Engineer: The target is the Co2+/Mg2+ efflux protein ApaG from a Flavobacteriales bacterium: MESLTTEGVEVTVKNNFEEELSDPTKPEFIFSYQISIKNDNNYPIQLLSRKWFVFDSKGDHYEVEGNGVIGKQPKLNPENSHKYESGTSLTSPIGRMRGYYIMENMISKEKFKVYIPEFDLIAPFVLN

The starting minibinder is: MLTPRAERSVRRLAAAILRRRLRERGDDRPPTAEEVAALLRTAGVQPDADGEPWHAEFSEEAIEEILR

Modelled complex:
């Protein structure tokens, strides 16, 4: 579990290797992760968009970008959290993710980046 | 846009998420096919070009609504 706070917004990530869904012979390695975003500011914010950088140990780099999360732009009042589940596939048992959200201060209308903690996607059998 | 292989994998992930959430609620039943289909209808899935990995996002609200 990794956590990072940017401008009063805490992003927490917990990831898992989905062994039963994965197949090394294809190859296909599936990872799930739970994201929690908490607003520790005293003003409301809105999540406008996100961008993910997915790195595969074979040197591949993939980008995921779009408005909102799941086509929604949640509003977060002070002390509120937004959570969602996610997953991705890799063709290697080792990878890494990083990224950011674009948030808006709903009072000032200023936009700012909120970073996710960089996290590793490692199938446990690689650590043996 | 998604290949049939990727579609099956995303569906299996959705089922795994719902199963975990049911277990967290003290339910040991598997999710139903209708519950899995409902989650998939609200999911954000971004396929890449052929041969690239997929990325899927599932809302907490949708999961809670389906399992309510």
């Amino acid at each position: 579990m990794e956590s990072l706070t940017t401008e009063g917004v805490e992003v927490t990530v917990k990831n898992n290797f989905e062994e039963e869904l994965s197949d090394p012979t294809k190859p296909e390695f599936i990872f799930s992760y739970q994201i929690s975003i908490k607003n520790d500011n005293n003003y409301p914010i809105q999540l406008l968009s996100r961008k993910w950088f997915v790195f595969d140990s074979k040197g591949d780099h993939y980008e995921v970008e779009g408005n909102g999360v799941i086509g929604k732009q949640p509003k977060l009042n002070p002390e509120n959290s937004h959570k969602y589940e996610s997953g991705t596939s890799l063709t290697s048992p080792i990878g890494r993710m990083r990224g950011y959200y674009i948030m808006e201060n709903m009072i000032s209308k200023e936009k700012f980046k909120v970073y996710i903690p960089e996290f590793d996607l490692i199938a446990p059998f690689v650590l043996n | 846009m998604l290949t049939p292989r990727a579609e099956r994998s995303v569906r299996r992930l959705a089922a795994a998420i719902l199963r975990r959430r049911l277990r967290e609620r003290g339910d040991d039943r598997p999710p139903t096919a209708e519950e899995v289909a409902a989650l998939l209808r609200t999911a954000g899935v971004q396929p890449d070009a052929d041969g690239e990995p997929w990325h899927a996002e599932f809302s907490e609200e949708a999961i809670e609504e389906i399992l309510r």

Analyst: All structures and outcomes here are computed predictions, not measurements.

Engineer: What does the first step, R21→Y + A56→Y, do?

Analyst: R21, on the binder's first helix, forms a salt bridge with target E85, while A56, on its second strand, pairs backbones with target G87. The predicted effect is strongly negative. Y21 replaces the salt bridge with a hydrogen bond, and Y56 keeps the pairing. Lost charge attraction or the ring's bulk at 56 could be responsible.

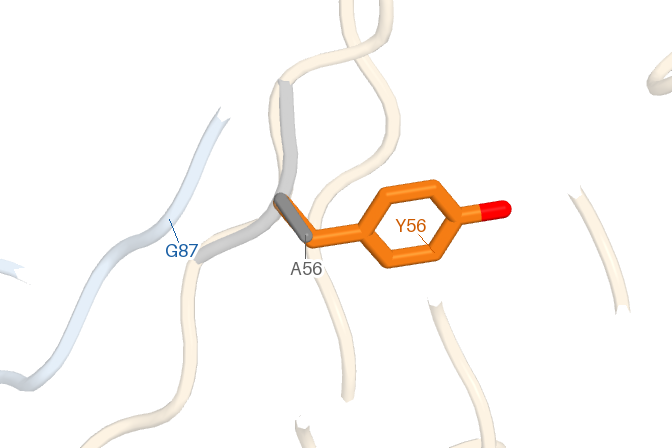
A56→Y beside target G87, with the old side chain gray, the new one orange and the target blue. Only one of the repeated predictions is pictured each time, with dashes for its possible hydrogen bonds; the text goes by what most predictions agree on, which may be fewer bonds.

Engineer: And P53→W + A56→K, again from the start?

Analyst: P53, in the loop before that strand, rests against target Y62 and S89. This variant ranks worse. W53 only grazes target E28, and K56 loses the G87 pairing, suggesting that one or both mutations unsettle the strand.

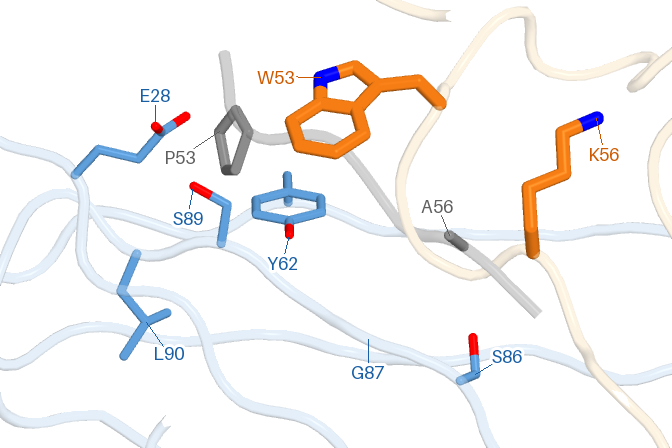
P53→W + A56→K near target E28, Y62, G87 and S89.

Engineer: What about A16→V + F58→Y?

Analyst: A16, on the first helix, touches target L21; F58, on the second strand, lies against target E85 and pairs with its backbone. Predicted affinity is essentially unchanged, so the start remains the baseline. Both modest replacements preserve those contacts.

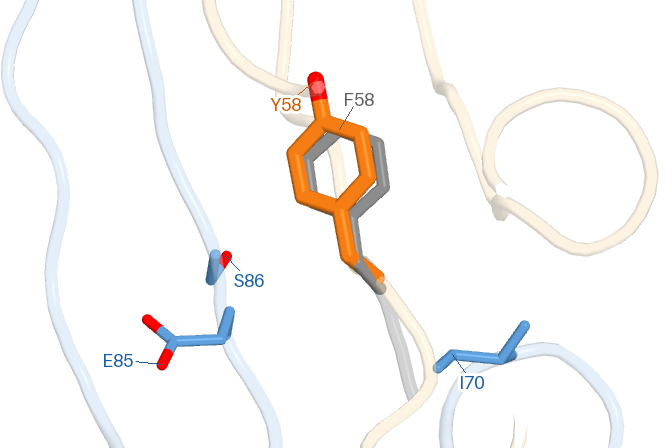
F58→Y with target I70, E85 and S86.

Engineer: How does A16→L + D48→N fare?

Analyst: A16 reaches only target L21, and loop residue D48 hardly meets target Y62. The pair ranks better and becomes the baseline. L16 touches target E18 as well as L21, while N48 makes no steady contact. Leucine's longer reach plausibly helps, though neither mutation is tested alone.

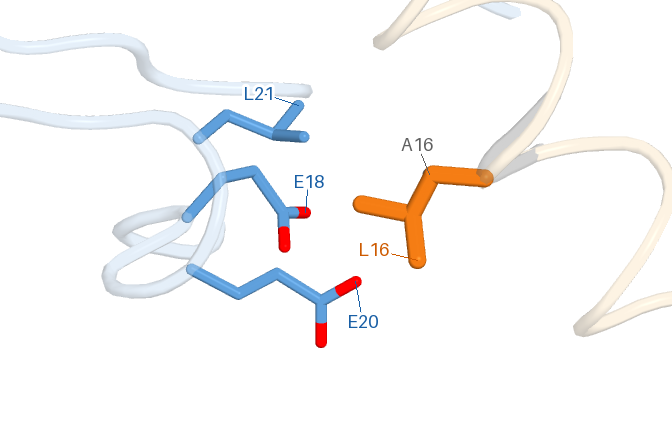
A16→L with target E18, E20 and L21.

Engineer: What happens with L13→F?

Analyst: L13, on the first helix, contacts target L21 and G87. The predicted effect is neutral, and leucine stays. F13 also reaches target S32 and S86, so there seems to be room for a ring but little reward.

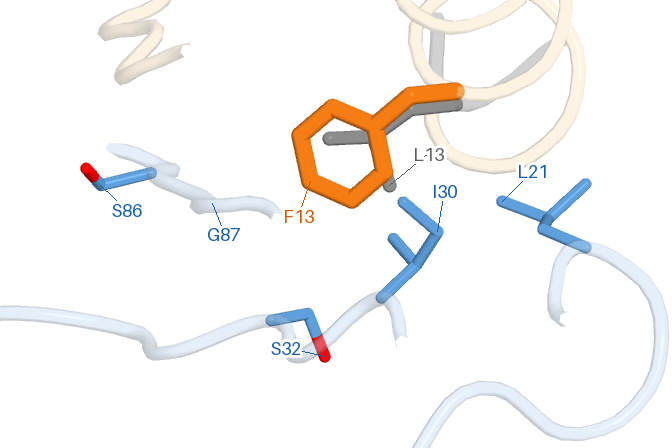
L13→F among target L21, S32, S86 and G87.

Engineer: And N48→D + A56→Y?

Analyst: N48 has no steady partner, while A56 bonds through its backbone to target S86 and G87. Predicted affinity decreases sharply. Those bonds survive and D48 remains unengaged, though binder I63 leaves target E85. The contacts explain little, but tyrosine at 56 is suspect because it accompanies both large drops so far.

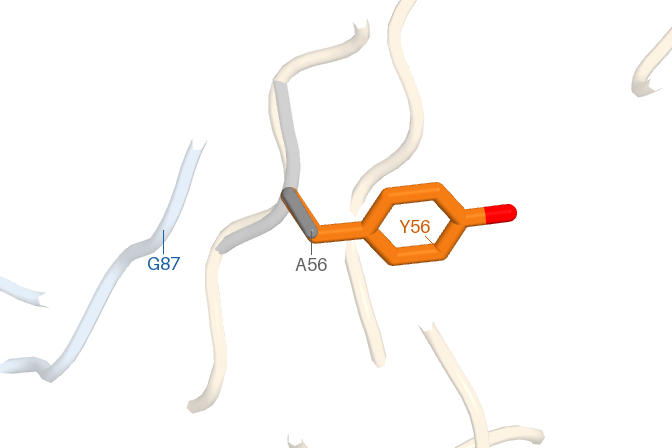
A56→Y next to target G87.

Engineer: What does L13→N do?

Analyst: It replaces the leucine against target L21 and G87, and the result is expected to be a much weaker binder. N13 retains only L21. Since phenylalanine is tolerated, this position probably needs a sizeable nonpolar side chain.

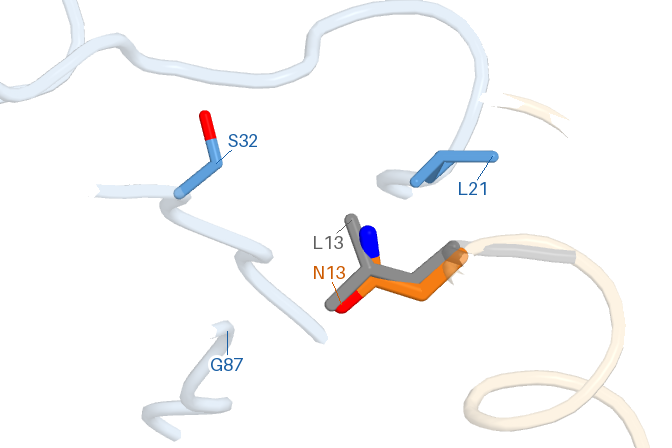
L13→N with target L21, S32 and G87.

Engineer: How about I17→M?

Analyst: I17, on the first helix, leans on target E85. The mutation ranks worse. M17 still touches E85, but binder I63 no longer does. Perhaps branched isoleucine supports the local packing better than flexible methionine.

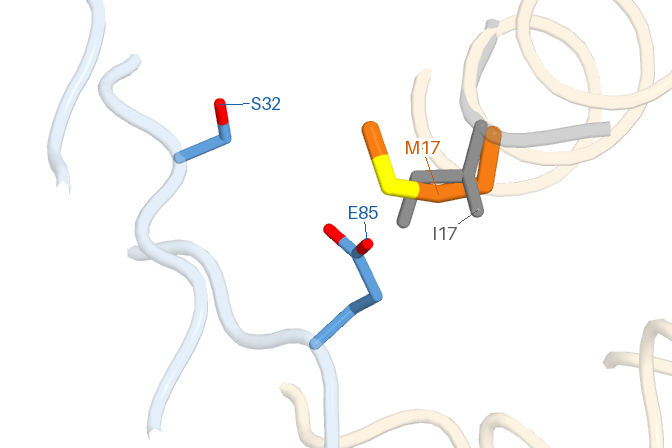
I17→M near target S32 and E85.

Engineer: What comes of H55→D + I63→V?

Analyst: H55, on the second strand, hydrogen-bonds to target Y33 and S86 and touches V64; I63, on the third helix, meets target E85. The predicted effect is negative. D55 trades its contacts for a salt bridge with target R50, and V63 has no steady partner. The new charge pair may not repay the lost packing.

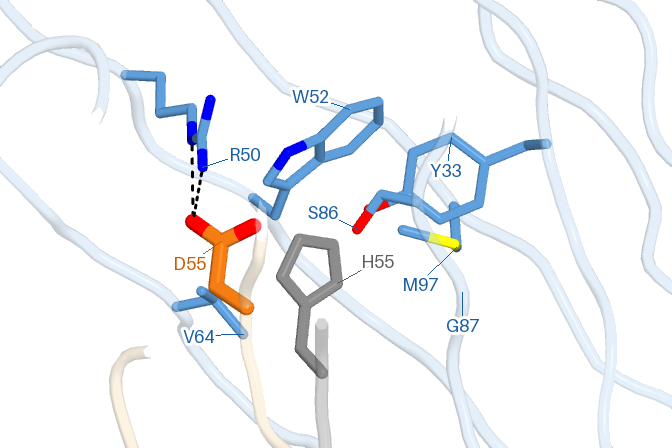
H55→D among target Y33, R50, V64 and S86.

Engineer: And F58→N?

Analyst: F58 both covers target E85 and pairs with its backbone. This step ranks far worse. N58 keeps the pairing without the packing, and binder H55 and A56 lose their bonds to target S86. With tyrosine tolerated earlier, a large ring here appears to steady the strand.

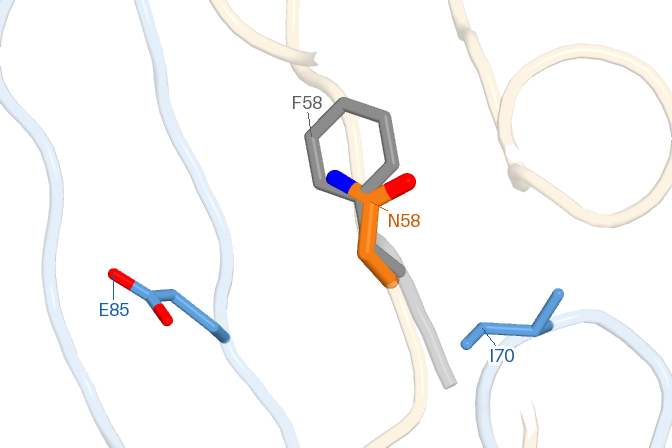
F58→N beside target I70 and E85.

Engineer: Where does W54→H + H55→Q land?

Analyst: W54 pairs backbones with target S89 and spreads over I30, G87 and T88; H55 engages target Y33, V64 and S86. Predicted affinity decreases greatly. H54 shifts to target Y62 and V64, losing the pairing, and Q55 keeps only a bond to Y33. This end of the strand probably loosens, though the blame cannot be divided.

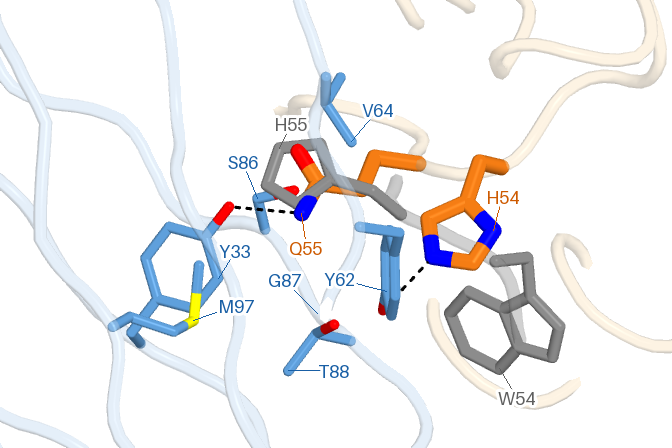
W54→H + H55→Q with target Y33, Y62, V64 and T88.

Engineer: What about L13→R + E57→K?

Analyst: L13 sits against target L21 and G87. E57, on the second strand, forms a salt bridge with target R50 and contacts I70 and Y84. The variant ranks far worse. It has no reliable placement on the target, so new contacts are unknown. Burying a charge at 13 and facing R50 with lysine are both plausible penalties.

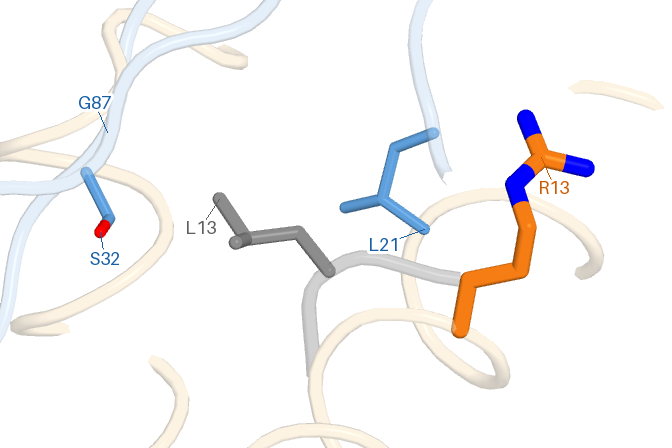
L13→R, overlaid on the baseline's pose, near target L21, S32 and G87.

Engineer: And H55→L alone?

Analyst: Histidine supplies hydrogen bonds to target Y33 and S86, plus packing. The ranking holds roughly level, so H55 stays. L55 nestles against target W52 and V64, suggesting that nonpolar contact can substitute for those bonds.

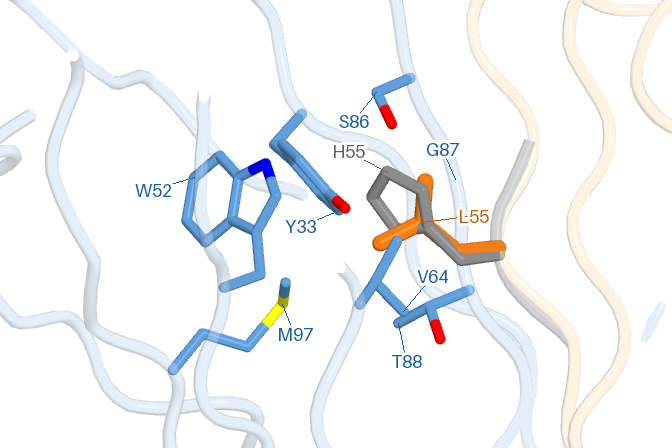
H55→L among target Y33, W52, V64 and S86.

Engineer: What does P53→A do?

Analyst: The proline touches target Y62 and S89. Predicted affinity increases, and this mutation joins the baseline. A53 keeps the Y62 contact, and binder W54 gains a backbone hydrogen bond to that tyrosine, although a few contacts elsewhere disappear. Removing proline's rigid ring may let the loop settle more comfortably.

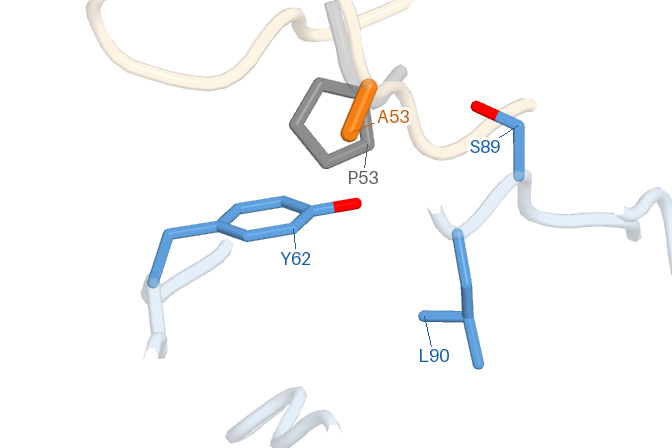
P53→A beside target Y62, S89 and L90.

Engineer: How does Q46→S + W54→F compare?

Analyst: Q46, on the first strand, touches target V64; W54 covers target I30 and G87 through S89. The predicted effect is positive, and both are carried forward. S46 still meets V64, F54 keeps backbone bonds to target Y62 and S89, and binder L13 regains target G87. A smaller nonpolar ring may fit better while preserving the pairing lost in the histidine variant, but serine could also contribute.

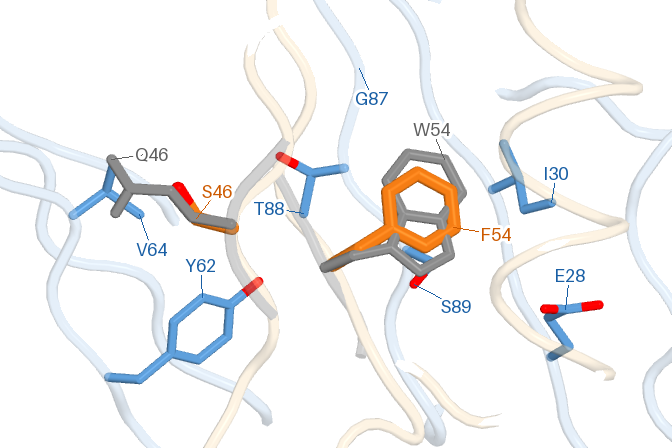
Q46→S + W54→F with target I30, Y62, V64 and S89.

Engineer: And N48→F + A56→Q?

Analyst: N48 now hydrogen-bonds to target D60 and touches Y62, while A56 still pairs with target G87. Predicted affinity barely moves, and the baseline stands. F48 lies against target Y62 and L90, and Q56 keeps the pairing. Gains and losses may cancel, and position 56 apparently need not be tiny.

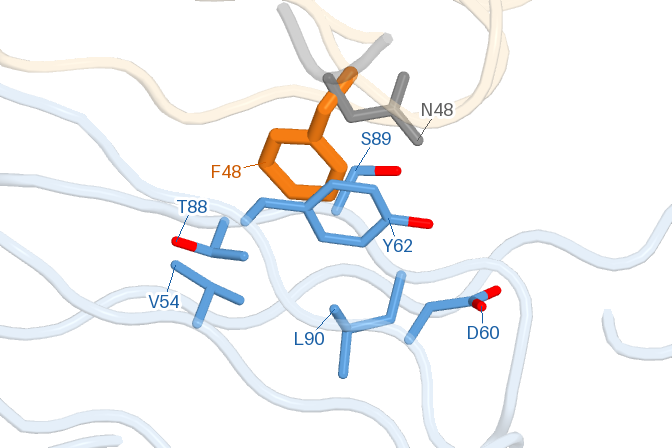
N48→F near target D60, Y62 and L90.

Engineer: Which design is best overall?

Analyst: The one carrying A16→L + Q46→S + D48→N + P53→A + W54→F, which ranks far better than the start and has a confidently predicted interface: MLTPRAERSVRRLAALILRRRLRERGDDRPPTAEEVAALLRTAGVSPNADGEAFHAEFSEEAIEEILR

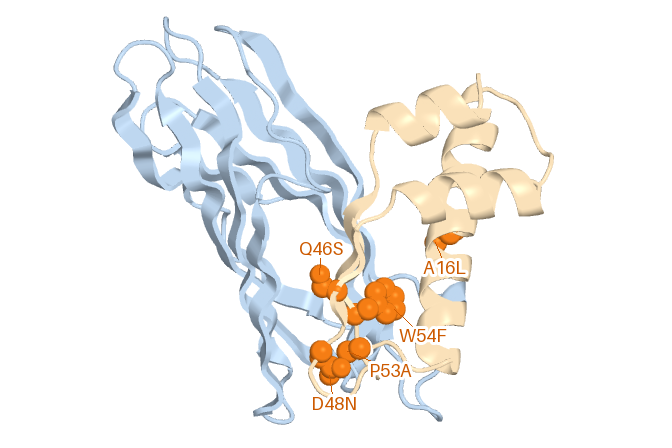
The final complex, with the target pale blue, the binder pale orange and side chains changed from the start as orange spheres.

Engineer: So what does this target want from a binder?

Analyst: The predictions favor a strand whose positions 54, 56 and 58 pair with the backbone of target S89, G87 and E85. They favor alanine over proline leading in at 53, phenylalanine at 54 together with serine at 46, histidine or leucine at 55, and an aromatic ring at 58. Glutamate at 57 probably suits target R50.

On the binder's helix, they favor a large nonpolar residue at 13 against target L21, leucine at 16 (introduced with asparagine at 48), and isoleucine at 17, with R21 nearby to complement target E85. They argue against asparagine at 13 or 58 and methionine at 17. Less certainly, since these come in pairs, they disfavor tyrosine at 56, histidine at 54, aspartate at 55 and positive charge at 13 or 57.